Designing a minibinder for an HTH luxR-type domain-containing protein from Actinomycetes

Target sequence: MRLVRSVAAGHRVIDPVVAAAVLNPPLNPLTERERQVLRAAAEGLPAREIADRLYLAHGTVRNRMSAILRKTGARNRLEAIRRAQERGWL

Starting binder sequence: SPAEAEAFAMFDEAFEIIEKERDVELARRKFRRLIRFILAMPDISPFYRQFDRLEKKLEEFEEEAEAEESQ

Structure prediction before any mutation:
Amino acid sequence: MRLVRSVAAGHRVIDPVVAAAVLNPPLNPLTERERQVLRAAAEGLPAREIADRLYLAHGTVRNRMSAILRKTGARNRLEAIRRAQERGWL
Amino acid sequence: SPAEAEAFAMFDEAFEIIEKERDVELARRKFRRLIRFILAMPDISPFYRQFDRLEKKLEEFEEEAEAEESQ
């Protein structure tokens, strides 16, 4: 459905390109917060230093890392970093 | 390969710092250097197991140090 243009009187059709973008989000599955965590991890910071830098609880960093591992299909953060870099997700 | 041997030597050094010198800040610096060294290599798969062990050990060490601070 076109988002706005052709439905002047409430019959507008959402632009198929815009609708596709909304319904098919970018292939990067990482949220901005997850990217922040993973970028800090790529700098070599241990989890507690990542937490301090990002003003997060240690448990939150651990949970974010678990989600990153799941989304990248990685067993550890080294693999997650490498895969995210290869895929352009950072 | 020489780079792989160097990386494994860096792992050994980091473990020794944690186990014997017990210096949290030095362990963190060596951990950071090691990760950067490994990530510069074309194939990092040989290091997954040792990295998992080191990361877990460093986290445990950091928790131990933090608990002592709270006393």

All structures and binding outcomes here are computational predictions, and none has been measured.

Candidate 1. Binder E62, in helix 3, rests against target R48. True or false: E62K strengthens predicted binding. Prediction: False; binding gets much weaker. No reliable bound structure emerges. Putting a positive lysine beside the arginine probably turns attraction into repulsion. The starting design remains the current lead.

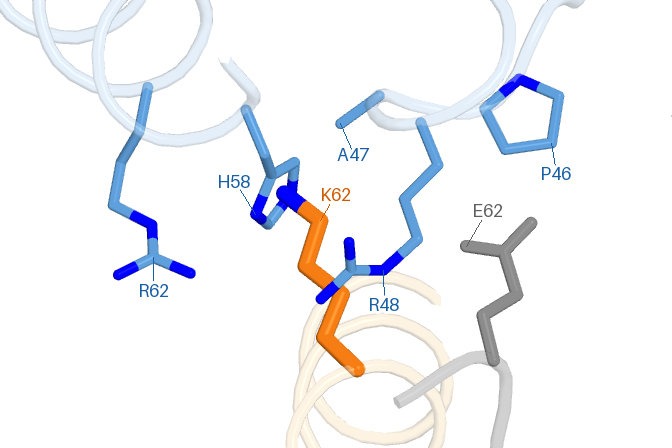
E62K is overlaid on the earlier pose near target P46, R48 and H58, with the old side chain gray, the new one orange and target residues blue. Dashes in these pictures mark polar contacts in a single prediction; some don't hold up in repeat predictions, and the text doesn't count them.

Candidate 2. Next door, binder E63 forms a salt bridge with target R48. Evaluate how E63D affects this binder compared with the current lead. Prediction: It probably matches the current lead. D63 makes the same salt bridge, suggesting that an acid one carbon shorter serves equally well. The replacement is not kept.

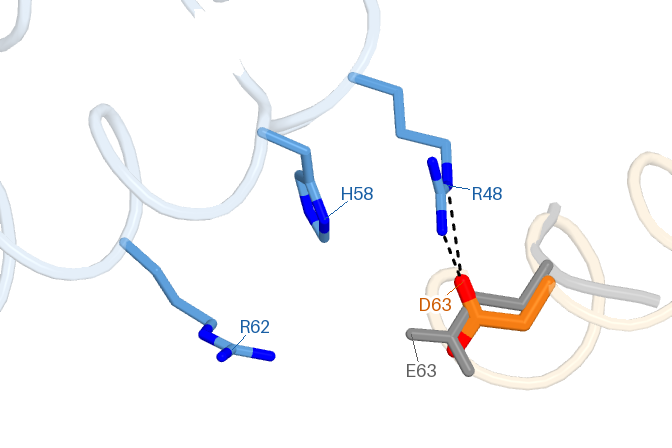
E63D is shown with target R48, H58 and R62.

Candidate 3. Binder R32, in helix 2, lies against target G44 and forms a salt bridge with target E49. If R32Y were made, would you expect a stronger or weaker binder? Prediction: Much weaker. Y32 touches target E43 and G44, but the salt bridge is gone. A neutral ring apparently cannot make up for the lost charge pair, and R32 stays.

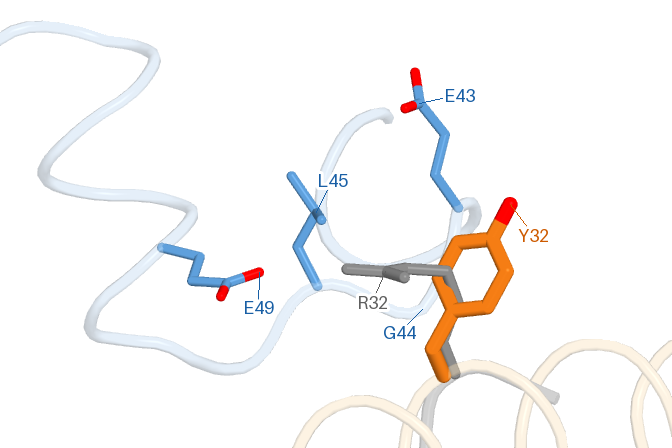
R32Y is shown with target E43, G44, L45 and E49.

Candidate 4. Binder I35, also in helix 2, sits against target G44. What is the expected affinity change for the I35V variant? Prediction: An increase. V35 touches the same glycine, so the contacts alone do not explain the gain. Perhaps losing one carbon lets the helix settle more comfortably against this loop. The I35V design becomes the current lead.

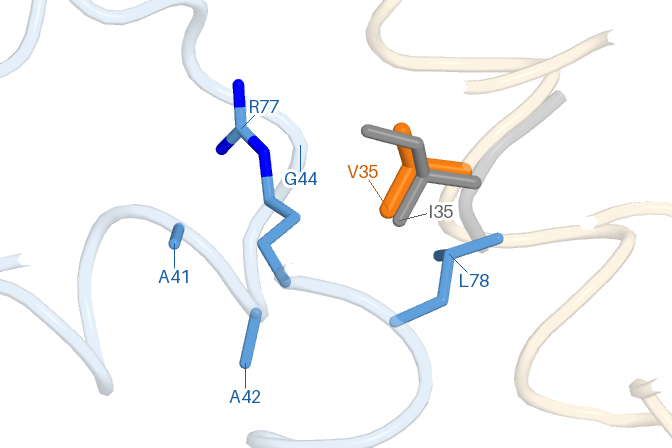
I35V is shown with target A41, A42, G44, R77 and L78.

Candidate 5. With V35 in place, binder E62 still leans on target R48. Might you tell me whether E62K makes this version a weaker binder in the model? Prediction: Yes, a much weaker binder. Again no dependable pose is found. The valine does not offset what is probably repulsion between like charges, and E62 stays.

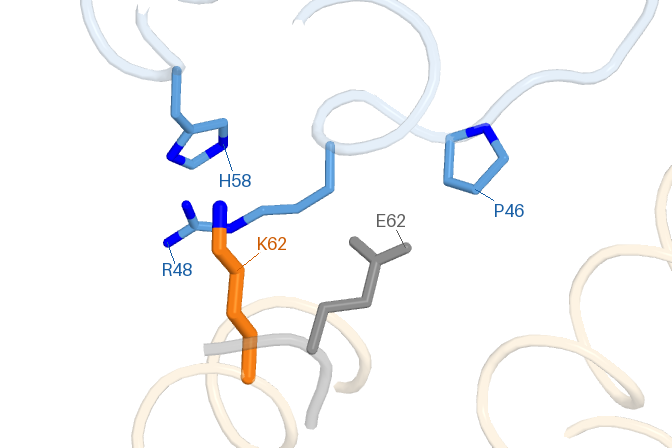
E62K is overlaid on the earlier pose near target P46, R48 and H58.

Candidate 6. Binder F31, in helix 2, packs against target G44, P46 and R77. True or false: F31T strengthens predicted binding. Prediction: False; binding gets far weaker. T31 only grazes G44, although binder E55 gains a packing contact with target R77. Threonine is probably too small and polar to cover the surface that the phenyl ring spans. F31 is retained.

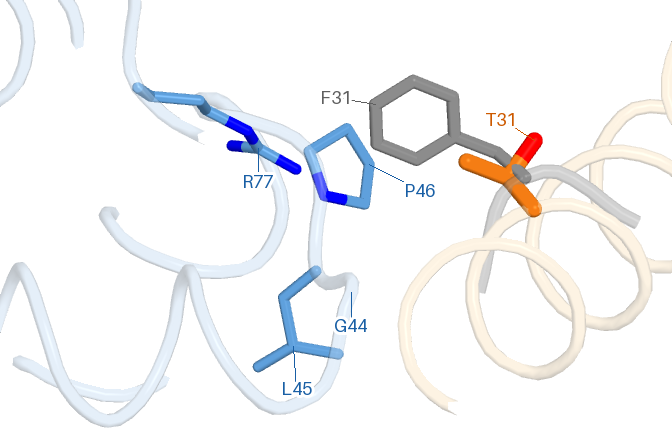
F31T is shown with target G44, L45, P46 and R77.

Candidate 7. Binder R28, a helical turn earlier, touches target P46 and E49. Evaluate R28H against the current lead. Prediction: It probably underperforms the current lead. H28 keeps both contacts and adds a hydrogen bond to E49, while binder E59 loses its hydrogen bond to target H58. That loss may matter, and a mostly neutral histidine may suit the acidic E49 less well than arginine does. R28 stays.

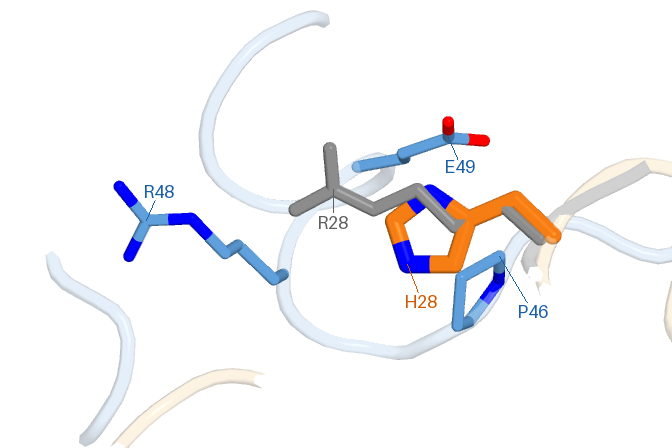
R28H is shown with target P46, R48 and E49.

Candidate 8. Binder L39, at the end of helix 2, nestles against target A42, L78 and I81, and makes a backbone hydrogen bond to target R82. If L39Y were made, would you expect a stronger or weaker binder? Prediction: Much weaker. Y39 still touches I81 and now contacts and hydrogen bonds to target Q85, but it loses A42, L78 and the bond to R82. The ring seems too bulky for the hydrophobic recess that leucine fills, and the replacement is dropped.

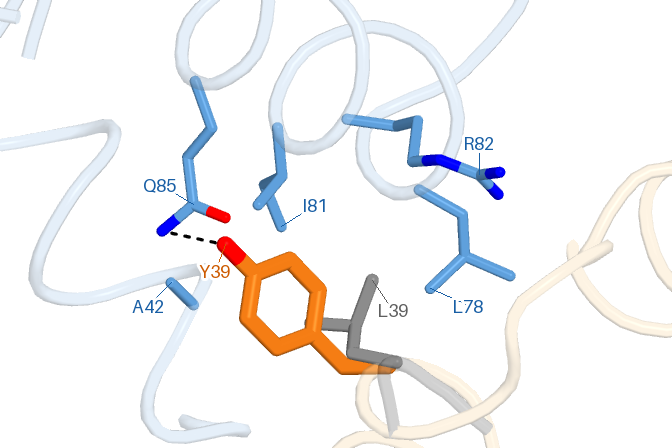
L39Y is shown with target A42, L78, I81, R82 and Q85.

Candidate 9. Binder Y48, in helix 3, lies across target N76, L78 and E79. What is the expected affinity change for the Y48H variant? Prediction: An increase. H48 gives up L78, packs against target R75 and E79, and hydrogen bonds to target N76. Binder D52 gains a hydrogen bond to N76 as well. The smaller ring plausibly suits this polar patch and lets both residues engage the asparagine. I35V+Y48H becomes the current lead.

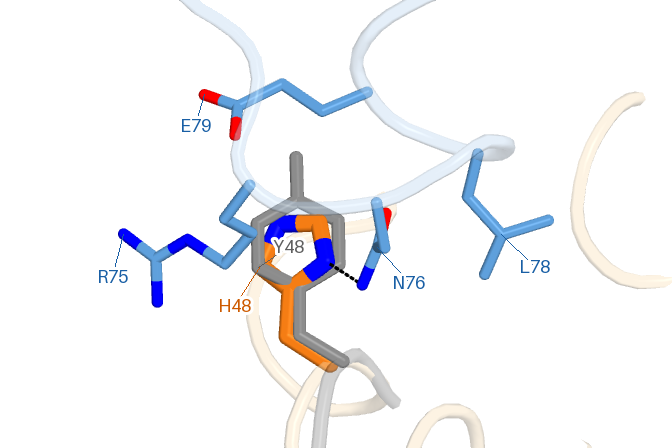
Y48H is shown with target R75, N76, L78 and E79.

Candidate 10. Binder D52, in helix 3, now hydrogen bonds to target N76. I was wondering whether D52P makes this a weaker binder in the model. Prediction: Yes, far weaker. The complex cannot be modelled with confidence. Proline lacks both a polar side chain and the backbone NH that a helix relies on, so it may remove the bond and distort helix 3 at once. D52 stays.

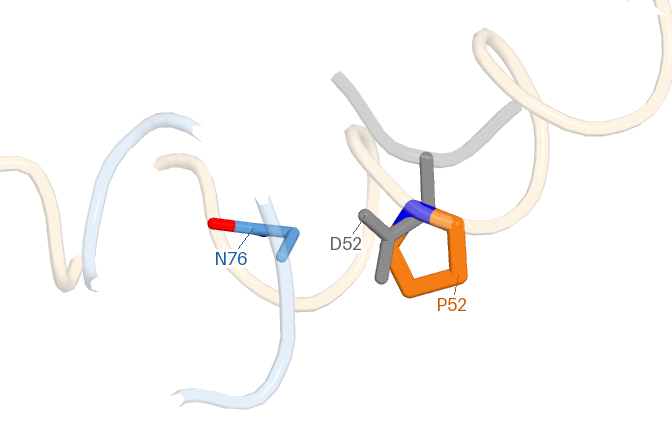
D52P is overlaid on the earlier pose beside target N76.

Candidate 11. Binder E62 continues to touch target R48. True or false: E62F strengthens predicted binding. Prediction: False; binding gets much weaker. F62 lies against target P46 instead, and binder L58 loses its contact with that proline. Binder H48 also loses its hydrogen bond to target N76, though binder R28 gains a salt bridge with target E49. Since both lysine and phenylalanine fare badly, the negative charge at position 62 probably matters in itself. The current lead stands.

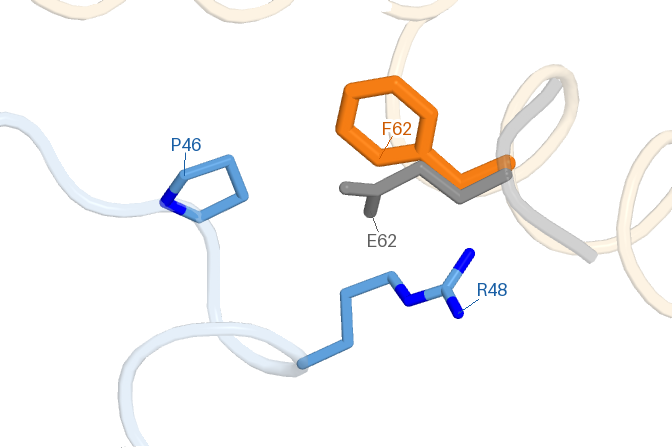
E62F is shown with target P46 and R48.

Candidate 12. In the current lead, binder E63 only brushes target R48. Evaluate how E63L compares. Prediction: It probably underperforms the current lead by a wide margin. No convincing bound arrangement is found. So faint a contact does not explain the drop, but the acid may attract R48 from a distance, which would fit the earlier tolerance of aspartate. Leucine is not kept.

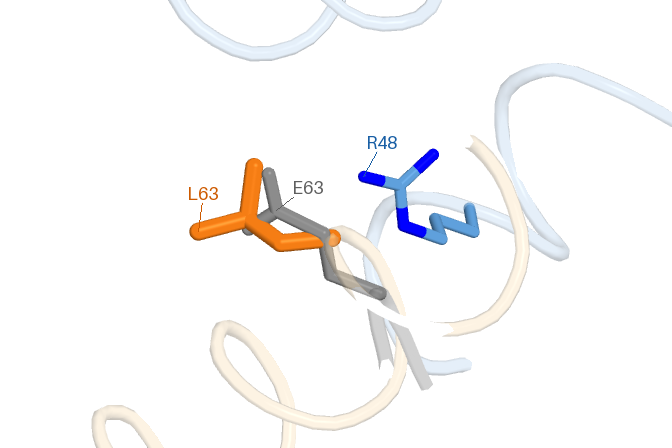
E63L is overlaid on the earlier pose beside target R48.

Candidate 13. Binder E55, midway along helix 3, forms a salt bridge with target R77. If E55S were made, would you expect a stronger or weaker binder? Prediction: Much weaker. S55 makes no lasting contact with the target. Binder F31 also loses target R77, and binder R36 loses its hydrogen bond to the backbone of target E43. The salt bridge may hold R77 where F31 can pack against it, steadying both helices. E55 stays.

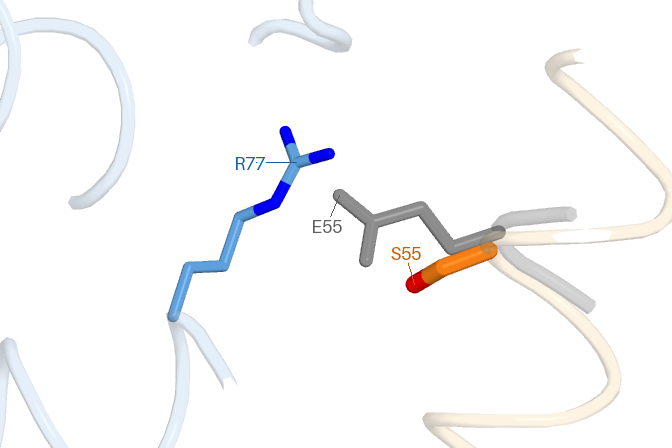
E55S is shown with target R77.

Candidate 14. Binder E63 remains at the fringe of target R48. What is the expected affinity change for E63D now that V35 and H48 are present? Prediction: None to speak of. D63 forms a salt bridge with R48, yet brings no gain. Taken with the leucine result, this suggests that position 63 needs negative charge more than an exact geometry. The current lead is unchanged.

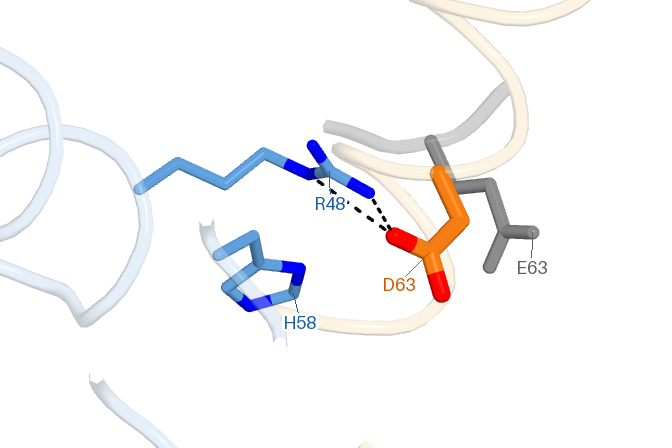
E63D is shown with target R48 and H58.

Candidate 15. Binder F31 still spans target G44, P46 and R77. Could you tell me whether F31W makes this a weaker binder in the model? Prediction: Yes, a weaker binder. W31 keeps only the contact with P46. The drop is smaller than with threonine, so an aromatic ring seems useful here, but the larger indole probably cannot sit as phenylalanine does. F31 stays.

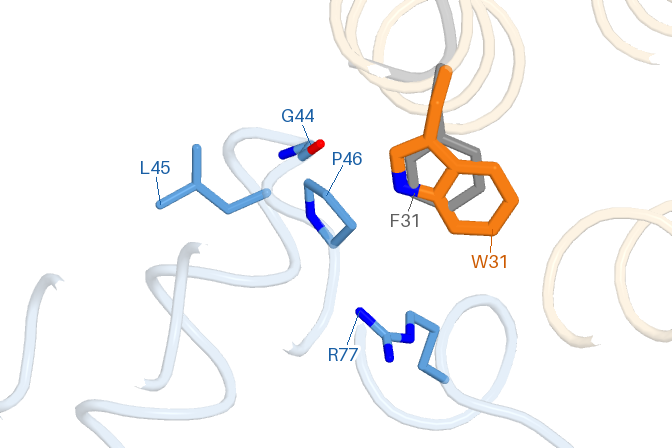
F31W is shown with target G44, L45, P46 and R77.

Candidate 16. Binder R36, in helix 2, rests on target E43 and hydrogen bonds to its backbone. True or false: R36Y strengthens predicted binding. Prediction: False; binding gets far weaker. The model offers no trustworthy pose. A rigid, neutral tyrosine probably cannot reproduce the arginine's reach to the backbone or its attraction to the acidic side chain. R36 is retained.

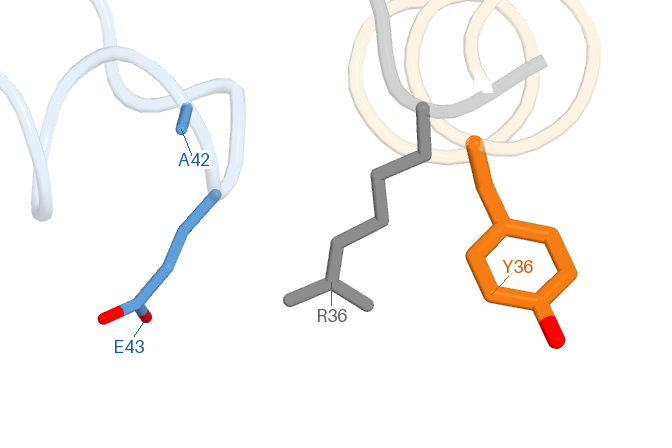
R36Y is overlaid on the earlier pose near target A42 and E43.

The best design overall is I35V+Y48H, which has a confidently modelled interface and is predicted to bind far better than the starting design.

Final binder sequence: SPAEAEAFAMFDEAFEIIEKERDVELARRKFRRLVRFILAMPDISPFHRQFDRLEKKLEEFEEEAEAEESQ

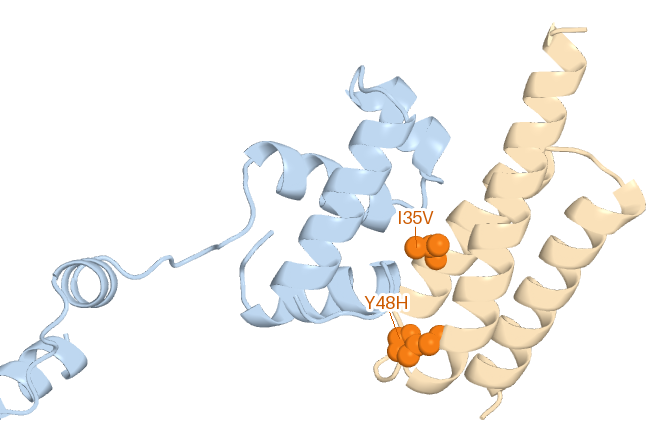
The final complex shows the target in pale blue and the binder in pale orange, with the side chains that differ from the start as orange spheres.

For this target, the predictions favor closely sized hydrophobic side chains on binder helix 2: phenylalanine at 31 across target G44, P46 and R77, valine at 35 against G44, and leucine at 39 among A42, L78 and I81. Binder I38, I44 and F51 also cover target L78, and the backbone at binder positions 39, 41 and 42 hydrogen bonds to target R82, though of these positions only 39 was varied.

Around that core, the predictions favor complementary charges and polar partners. Binder arginines at 28, 32 and 36 face target E49 and E43. On helix 3, binder H48 and D52 hydrogen bond to target N76, E55 pairs with target R77, and acids at 62 and 63 lie near target R48, with glutamate or aspartate serving at 63. Binder E66, which was not varied, also pairs with R48.

The predictions argue against removing or reversing these charges, putting larger rings at binder positions 31 or 39, shrinking 31 to threonine, or placing proline at 52. A new hydrogen bond or salt bridge is no guarantee of improvement, especially when existing contacts are lost along the way.